# Reading an antibody interface with acyl carrier protein

The binder, an antibody Fv, covered a surface of Eubacteriales acyl carrier protein formed by a helix, a loop and a short second helical segment, where hydrophobic side chains lay beside acidic ones. All structures and outcomes here came from computation, and no affinity was measured.

Target sequence: MSIREEILGLIGESSALSVPVTEKTDLYRDLHLDSLSFVCLLVEIESRYHVTIELPEMQGCRAAGQLAALVEAKRGEGSP

Starting design: VH: QVQLLESGAVLARPGTSVKISCKASGFKYTNYNLHWVKQRPGQGLEWIGGNPAFEGGIMYDPKFQGRVTITADTSTSTVFMELSSLRSEDTAVYYCARAGLVYFKYWGQGTLVTVSS VL: DIQMTQSPSSLSASVGDRVTITCKASQDVKLFLSWYQQKPEKAPKSLIYYTNRLSDGVPSRFSGSGSGTDYTLTISSLQPEDFATYYCLQTLFSPYTFGGGTKVEIK

Numbering runs sequentially along each chain and follows no antibody convention. Each mutant was compared with its parent, the best design up to that point.

## 1. Heavy-chain 29 and light-chain 30

The mutant combining heavy-chain tyrosine 29 to leucine with light-chain lysine 30 to tryptophan was predicted to bind far less strongly, and the parent stayed. Tyr29 had rested against the target's Glu54, Pro56 and Glu57, while Lys30 only grazed its Leu36. The mutant could not be placed reliably on the target, so its contacts were unknown and neither mutation could be singled out.

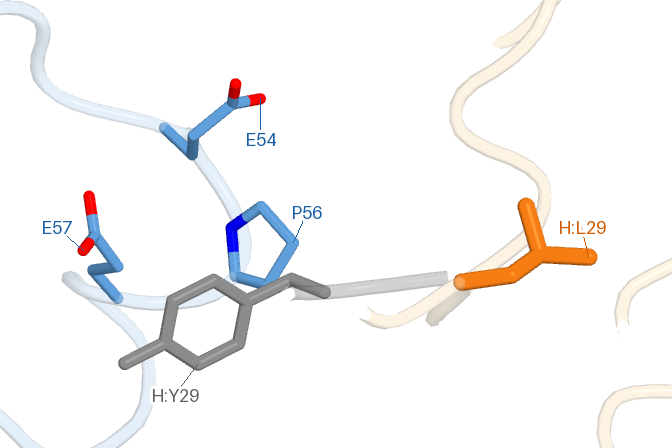
Heavy-chain tyrosine 29 to leucine, laid onto the parent's pose near target Glu54, Pro56 and Glu57, with the old side chain gray, the new one orange and target residues blue. These views use one predicted model apiece and draw its polar contacts as dashes; the discussion ignores those that don't recur across predictions.

## 2. Heavy-chain 100

Heavy-chain glycine 100 to histidine left the predicted hold on the target tighter, and this mutant became the parent. Glycine had made no steady contact, whereas histidine packed against the target's Glu46 and hydrogen-bonded to it. Supplying a polar partner for that carboxylate plausibly outweighed the packing lost nearby, including that of heavy-chain Phe54 on target Leu55.

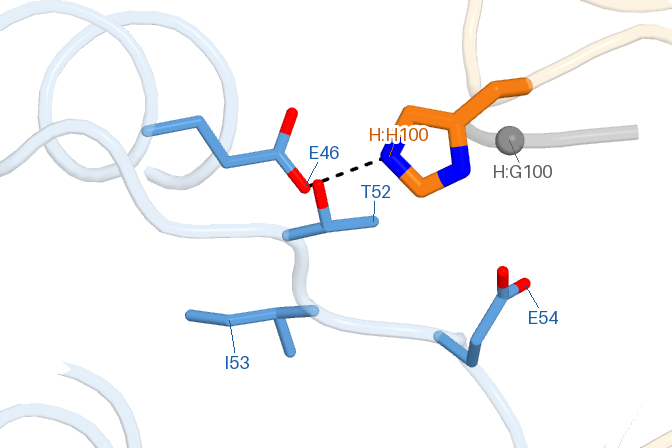
Heavy-chain glycine 100 to histidine, with target Glu46, Thr52, Ile53 and Glu54.

## 3. Heavy-chain 34, 54 and 57

Following heavy-chain leucine 34 to isoleucine, phenylalanine 54 to leucine and glycine 57 to lysine, the complex showed improved predicted binding, and all three were carried forward. Leu54 kept phenylalanine's contacts with target Leu36 and Val39 and added Ser35, while positions 34 and 57 made no steady contact before or after. Elsewhere, light-chain Phe32 gained packing on target Val39 and Cys40, and heavy-chain Lys105 lost a hydrogen bond to target Thr52. Leucine may have fitted the helix better, but its contribution was not isolated.

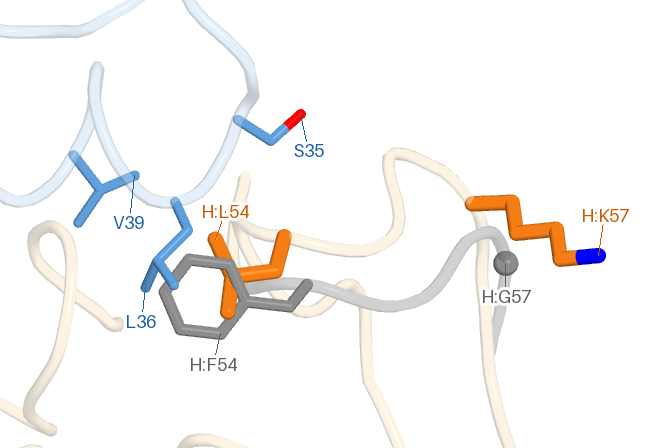
Heavy-chain phenylalanine 54 to leucine and glycine 57 to lysine, with target Ser35, Leu36 and Val39.

## 4. Heavy-chain 54 and 101

With heavy-chain leucine 54 to methionine and leucine 101 to phenylalanine, the binder was predicted to grip less tightly, so the parent stayed. Met54 lost target Leu36. Phe101 kept target Leu42 and Leu55 but traded Val43 for Glu46, and neighboring heavy-chain Val102 also left Val43. Both replacements were hydrophobic, suggesting that shape mattered at one or both sites.

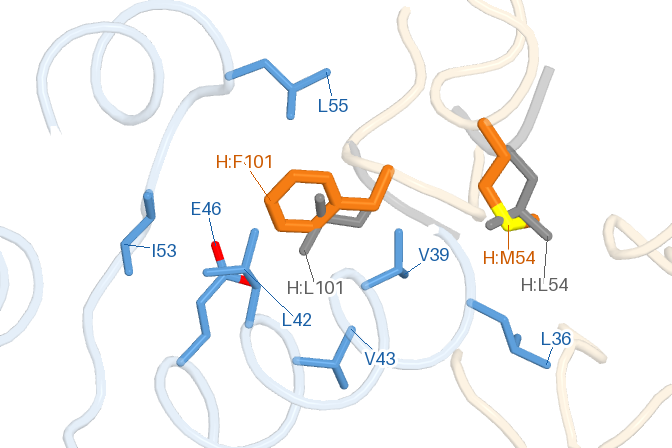
Heavy-chain leucine 101 to phenylalanine and leucine 54 to methionine, with target residues including Leu36, Val39, Leu42, Val43, Glu46 and Leu55.

## 5. Heavy-chain 54 and 101, light-chain 50

After heavy-chain leucine 54 to phenylalanine, heavy-chain leucine 101 to arginine and light-chain tyrosine 50 to leucine, the modelled interface was plausibly far less stable. None was kept. Arg101 formed a salt bridge with target Glu46 and a hydrogen bond to the Ile53 backbone, but abandoned Val43 and Leu55. Phe54 lost target Leu36, while Leu50 preserved tyrosine's contacts with Cys40 and Val43. Placing a charge on a hydrophobic patch may have cost more than the salt bridge repaid, although the other mutations could have contributed.

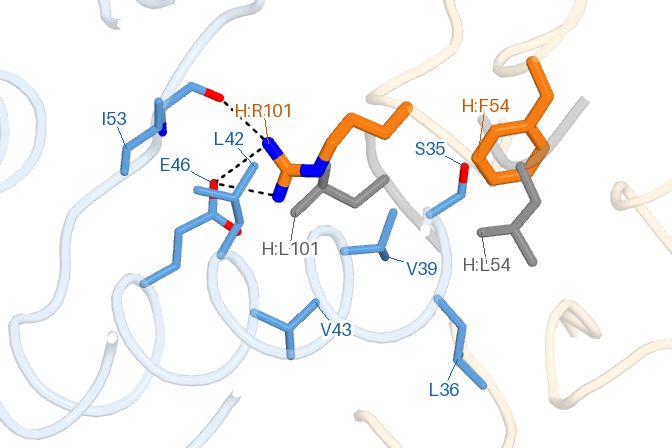
Heavy-chain leucine 101 to arginine and leucine 54 to phenylalanine, with target residues including Leu36, Val39, Leu42, Val43, Glu46 and Ile53.

## 6. Light-chain 31

The light-chain leucine 31 to asparagine mutant was expected to bind about as strongly as the parent, which was retained. Neither side chain touched the target consistently, which likely explained why a polar replacement made little difference.

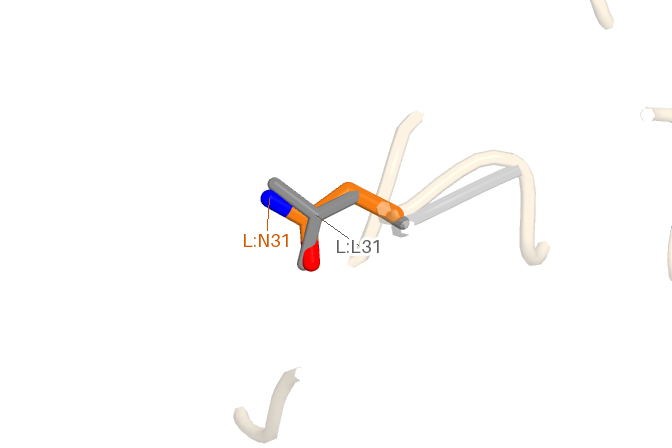
Light-chain leucine 31 to asparagine, with no target residue near enough to draw.

## 7. Light-chain 53

Light-chain arginine 53 to lysine left the predicted hold much as it was, and arginine stayed. Lysine kept the salt bridge to target Glu44 and the packing on Ser47. It lost the hydrogen bond to Ser47 but added packing on Val43 and Glu44. Either positive side chain apparently suited this acidic edge.

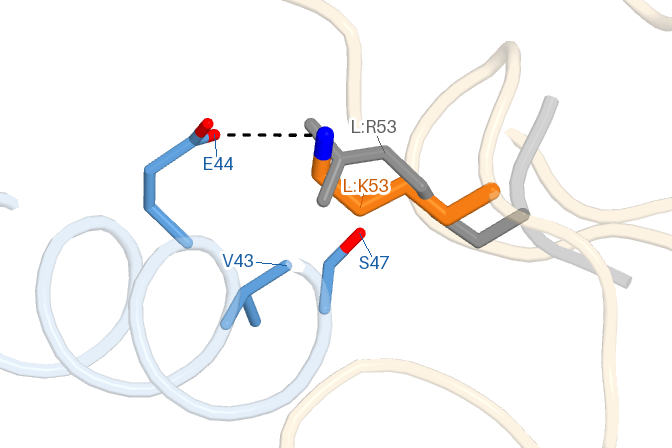
Light-chain arginine 53 to lysine, with target Val43, Glu44 and Ser47.

## 8. Light-chain 32

Following light-chain phenylalanine 32 to lysine, the complex showed severely impaired predicted binding, and the mutation was dropped. The ring had covered target Leu36, Val39 and Cys40, whereas lysine merely brushed Leu36. Heavy-chain Leu54 and Val102 also lost contacts with that helix. Since this mutation stood alone, it argued strongly that the patch needed hydrophobic cover, which a flexible, charged side chain provides poorly.

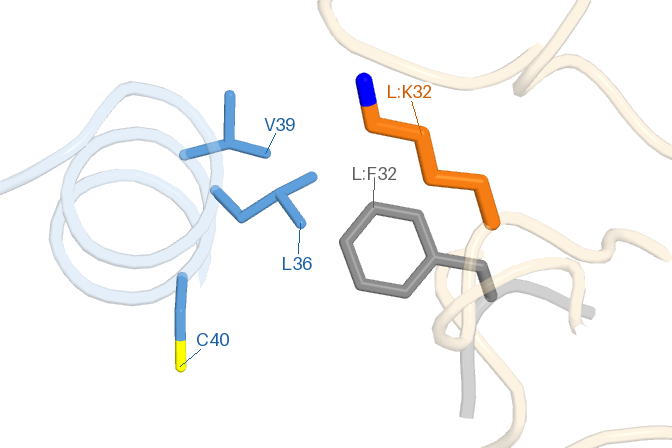
Light-chain phenylalanine 32 to lysine, with target Leu36, Val39 and Cys40.

## 9. Heavy-chain 29 and light-chain 92

The form carrying heavy-chain tyrosine 29 to leucine and light-chain leucine 92 to tyrosine was predicted to grip far less tightly, and the parent stayed. Tyr92 packed on target Leu36, which leucine had only skimmed. Leu29, however, kept none of tyrosine's contacts with target Glu54, Pro56 and Glu57. Aromatic rings pack well against proline, and both mutants containing Leu29 fared poorly, so the missing ring was the likely cause, though it was never tested alone.

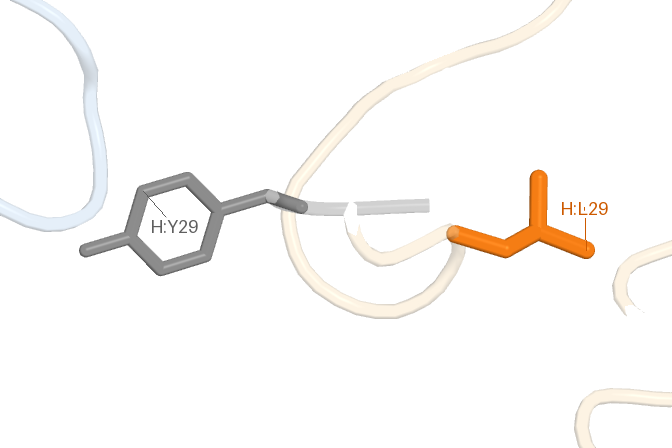
Heavy-chain tyrosine 29 to leucine, with the parent laid onto the mutant's pose and no target residue near enough to draw.

## 10. Heavy-chain 101

After heavy-chain leucine 101 to isoleucine, the modelled interface was plausibly as stable as before, and leucine stayed. Isoleucine kept target Leu42 and gained Val39 while losing Val43 and Leu55. Heavy-chain Val102 also left Val43. An aliphatic side chain of similar size could apparently cover this patch in more than one way, so those lost contacts alone probably did not explain mutants 4 and 5.

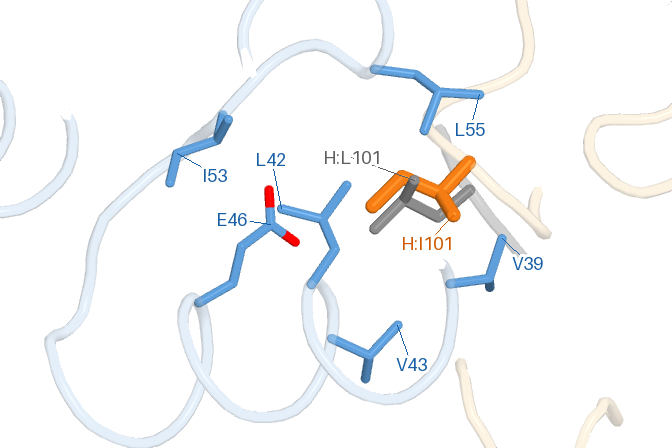
Heavy-chain leucine 101 to isoleucine, with target residues including Val39, Leu42, Val43 and Leu55.

## 11. Heavy-chain 53 and light-chain 51

The mutant pairing heavy-chain alanine 53 to valine with light-chain threonine 51 to alanine was predicted to bind more strongly, and it became the parent. Ala53 had no steady contact in the previous parent, but the larger valine reached target Val39. Position 51 made no steady contact in either form. The added hydrophobic packing was the simplest explanation, although an indirect effect of Ala51 remained possible.

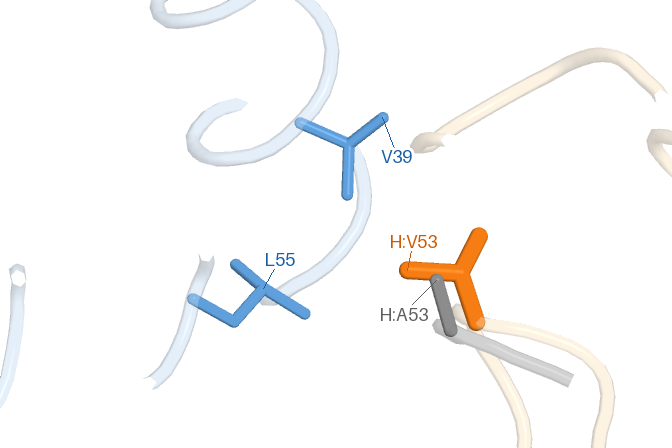
Heavy-chain alanine 53 to valine, with target Val39 and Leu55.

## 12. Heavy-chain 32 and 33, light-chain 93

Heavy-chain tyrosine 32 to valine, heavy-chain asparagine 33 to glycine and light-chain phenylalanine 93 to histidine left the predicted hold essentially unchanged, and were not kept. None of the original residues steadily touched the target in this parent. Of the replacements, only Val32 did, packing on target Pro56 without evident net benefit.

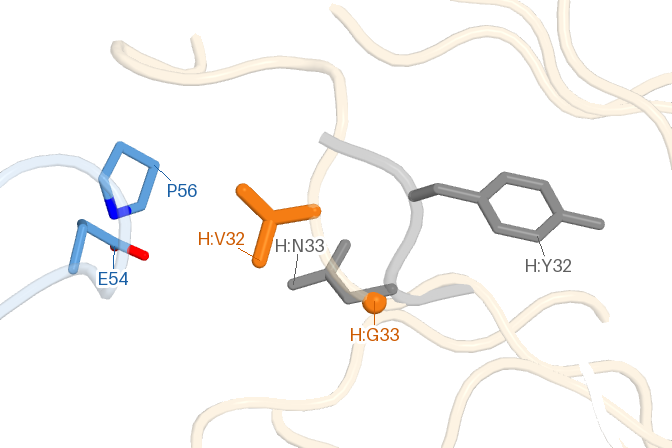
Heavy-chain tyrosine 32 to valine and asparagine 33 to glycine, with target Glu54 and Pro56.

## 13. Light-chain 29, 31 and 55

Following light-chain valine 29 to isoleucine, leucine 31 to asparagine and serine 55 to alanine, predicted binding was about the same, and the parent stayed. These positions lacked steady target contacts before and after, consistent with their tolerating the changes.

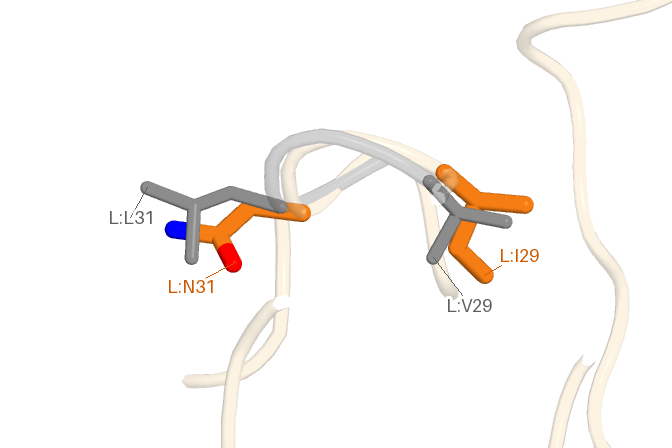
Light-chain valine 29 to isoleucine and leucine 31 to asparagine, with no target residue near enough to draw.

## 14. Heavy-chain 54, light-chain 53 and 92

With heavy-chain leucine 54 to alanine, light-chain arginine 53 to tyrosine and light-chain leucine 92 to isoleucine, the binder was predicted to grip far less tightly. The parent stayed. Ala54 touched target Leu36 but no longer Ser35 or Val39. Tyr53 packed on target Val43 and Ser47 but gave up the Glu44 salt bridge and the Ser47 hydrogen bond. Ile92 packed more fully on target Leu36. Lost bulk at 54 and lost charge at 53 were both plausible causes and could not be separated.

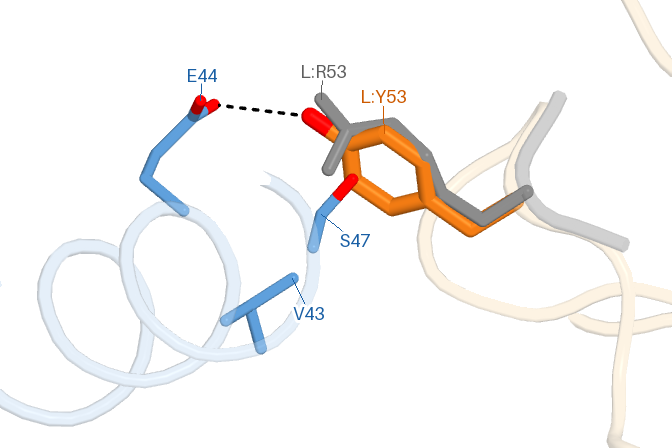
Light-chain arginine 53 to tyrosine, with target Val43, Glu44 and Ser47.

## 15. Heavy-chain 100

After heavy-chain histidine 100 to tyrosine, the modelled interface was plausibly less stable, and histidine stayed. Tyrosine packed on target Glu46, Thr52 and Ile53, but its hydrogen bond went to the Ile53 backbone instead of Glu46. Heavy-chain Tyr103 and Lys105 picked up polar contacts with Glu46, while heavy-chain Leu54 and Leu101 lost target Val39 and Leu55, respectively. The larger ring may have shifted the fit, though the contacts did not clearly explain the decline.

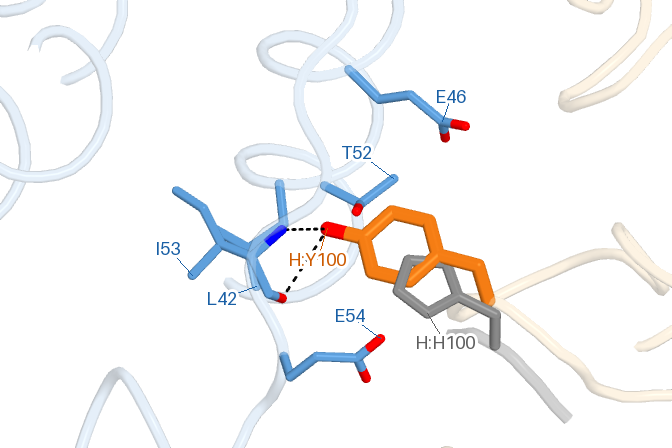
Heavy-chain histidine 100 to tyrosine, with target Leu42, Glu46, Thr52, Ile53 and Glu54.

## What this target wants from a binder

Mutant 11 was the best design overall, with a confidently modelled interface and predicted binding far better than the start. It carried heavy-chain Ile34, Val53, Leu54, Lys57 and His100, plus light-chain Ala51.

Final design: VH: QVQLLESGAVLARPGTSVKISCKASGFKYTNYNIHWVKQRPGQGLEWIGGNPVLEGKIMYDPKFQGRVTITADTSTSTVFMELSSLRSEDTAVYYCARAHLVYFKYWGQGTLVTVSS VL: DIQMTQSPSSLSASVGDRVTITCKASQDVKLFLSWYQQKPEKAPKSLIYYANRLSDGVPSRFSGSGSGTDYTLTISSLQPEDFATYYCLQTLFSPYTFGGGTKVEIK

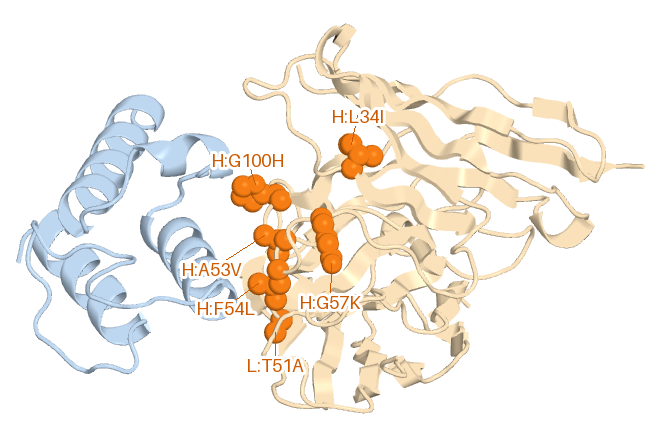
The final complex, with the target pale blue, the binder pale orange and side chains that differ from the start as orange spheres.

The predictions favored hydrophobic cover over the target's Leu36, Val39, Cys40, Leu42, Val43 and Leu55. Light-chain Phe32 had the clearest individual support, and light-chain Tyr50 packed on the same helix. Heavy-chain Val53, Leu54, Leu101 and Val102 supplied aliphatic packing, with isoleucine also acceptable at 101.

At the edges, the predictions favored heavy-chain His100 against target Glu46, arginine or lysine at light-chain 53 against target Glu44, and probably the ring of heavy-chain Tyr29 over target Pro56.

They argued against lysine at light-chain 32, and against glycine or tyrosine at heavy-chain 100. Less certainly, because the mutations came in groups, they disfavored shrinking heavy-chain 29 or 54, placing bulk or charge at heavy-chain 101, and removing the charge at light-chain 53. Added contacts did not reliably help, and side chains whose size and chemistry matched the patch beneath them fared best.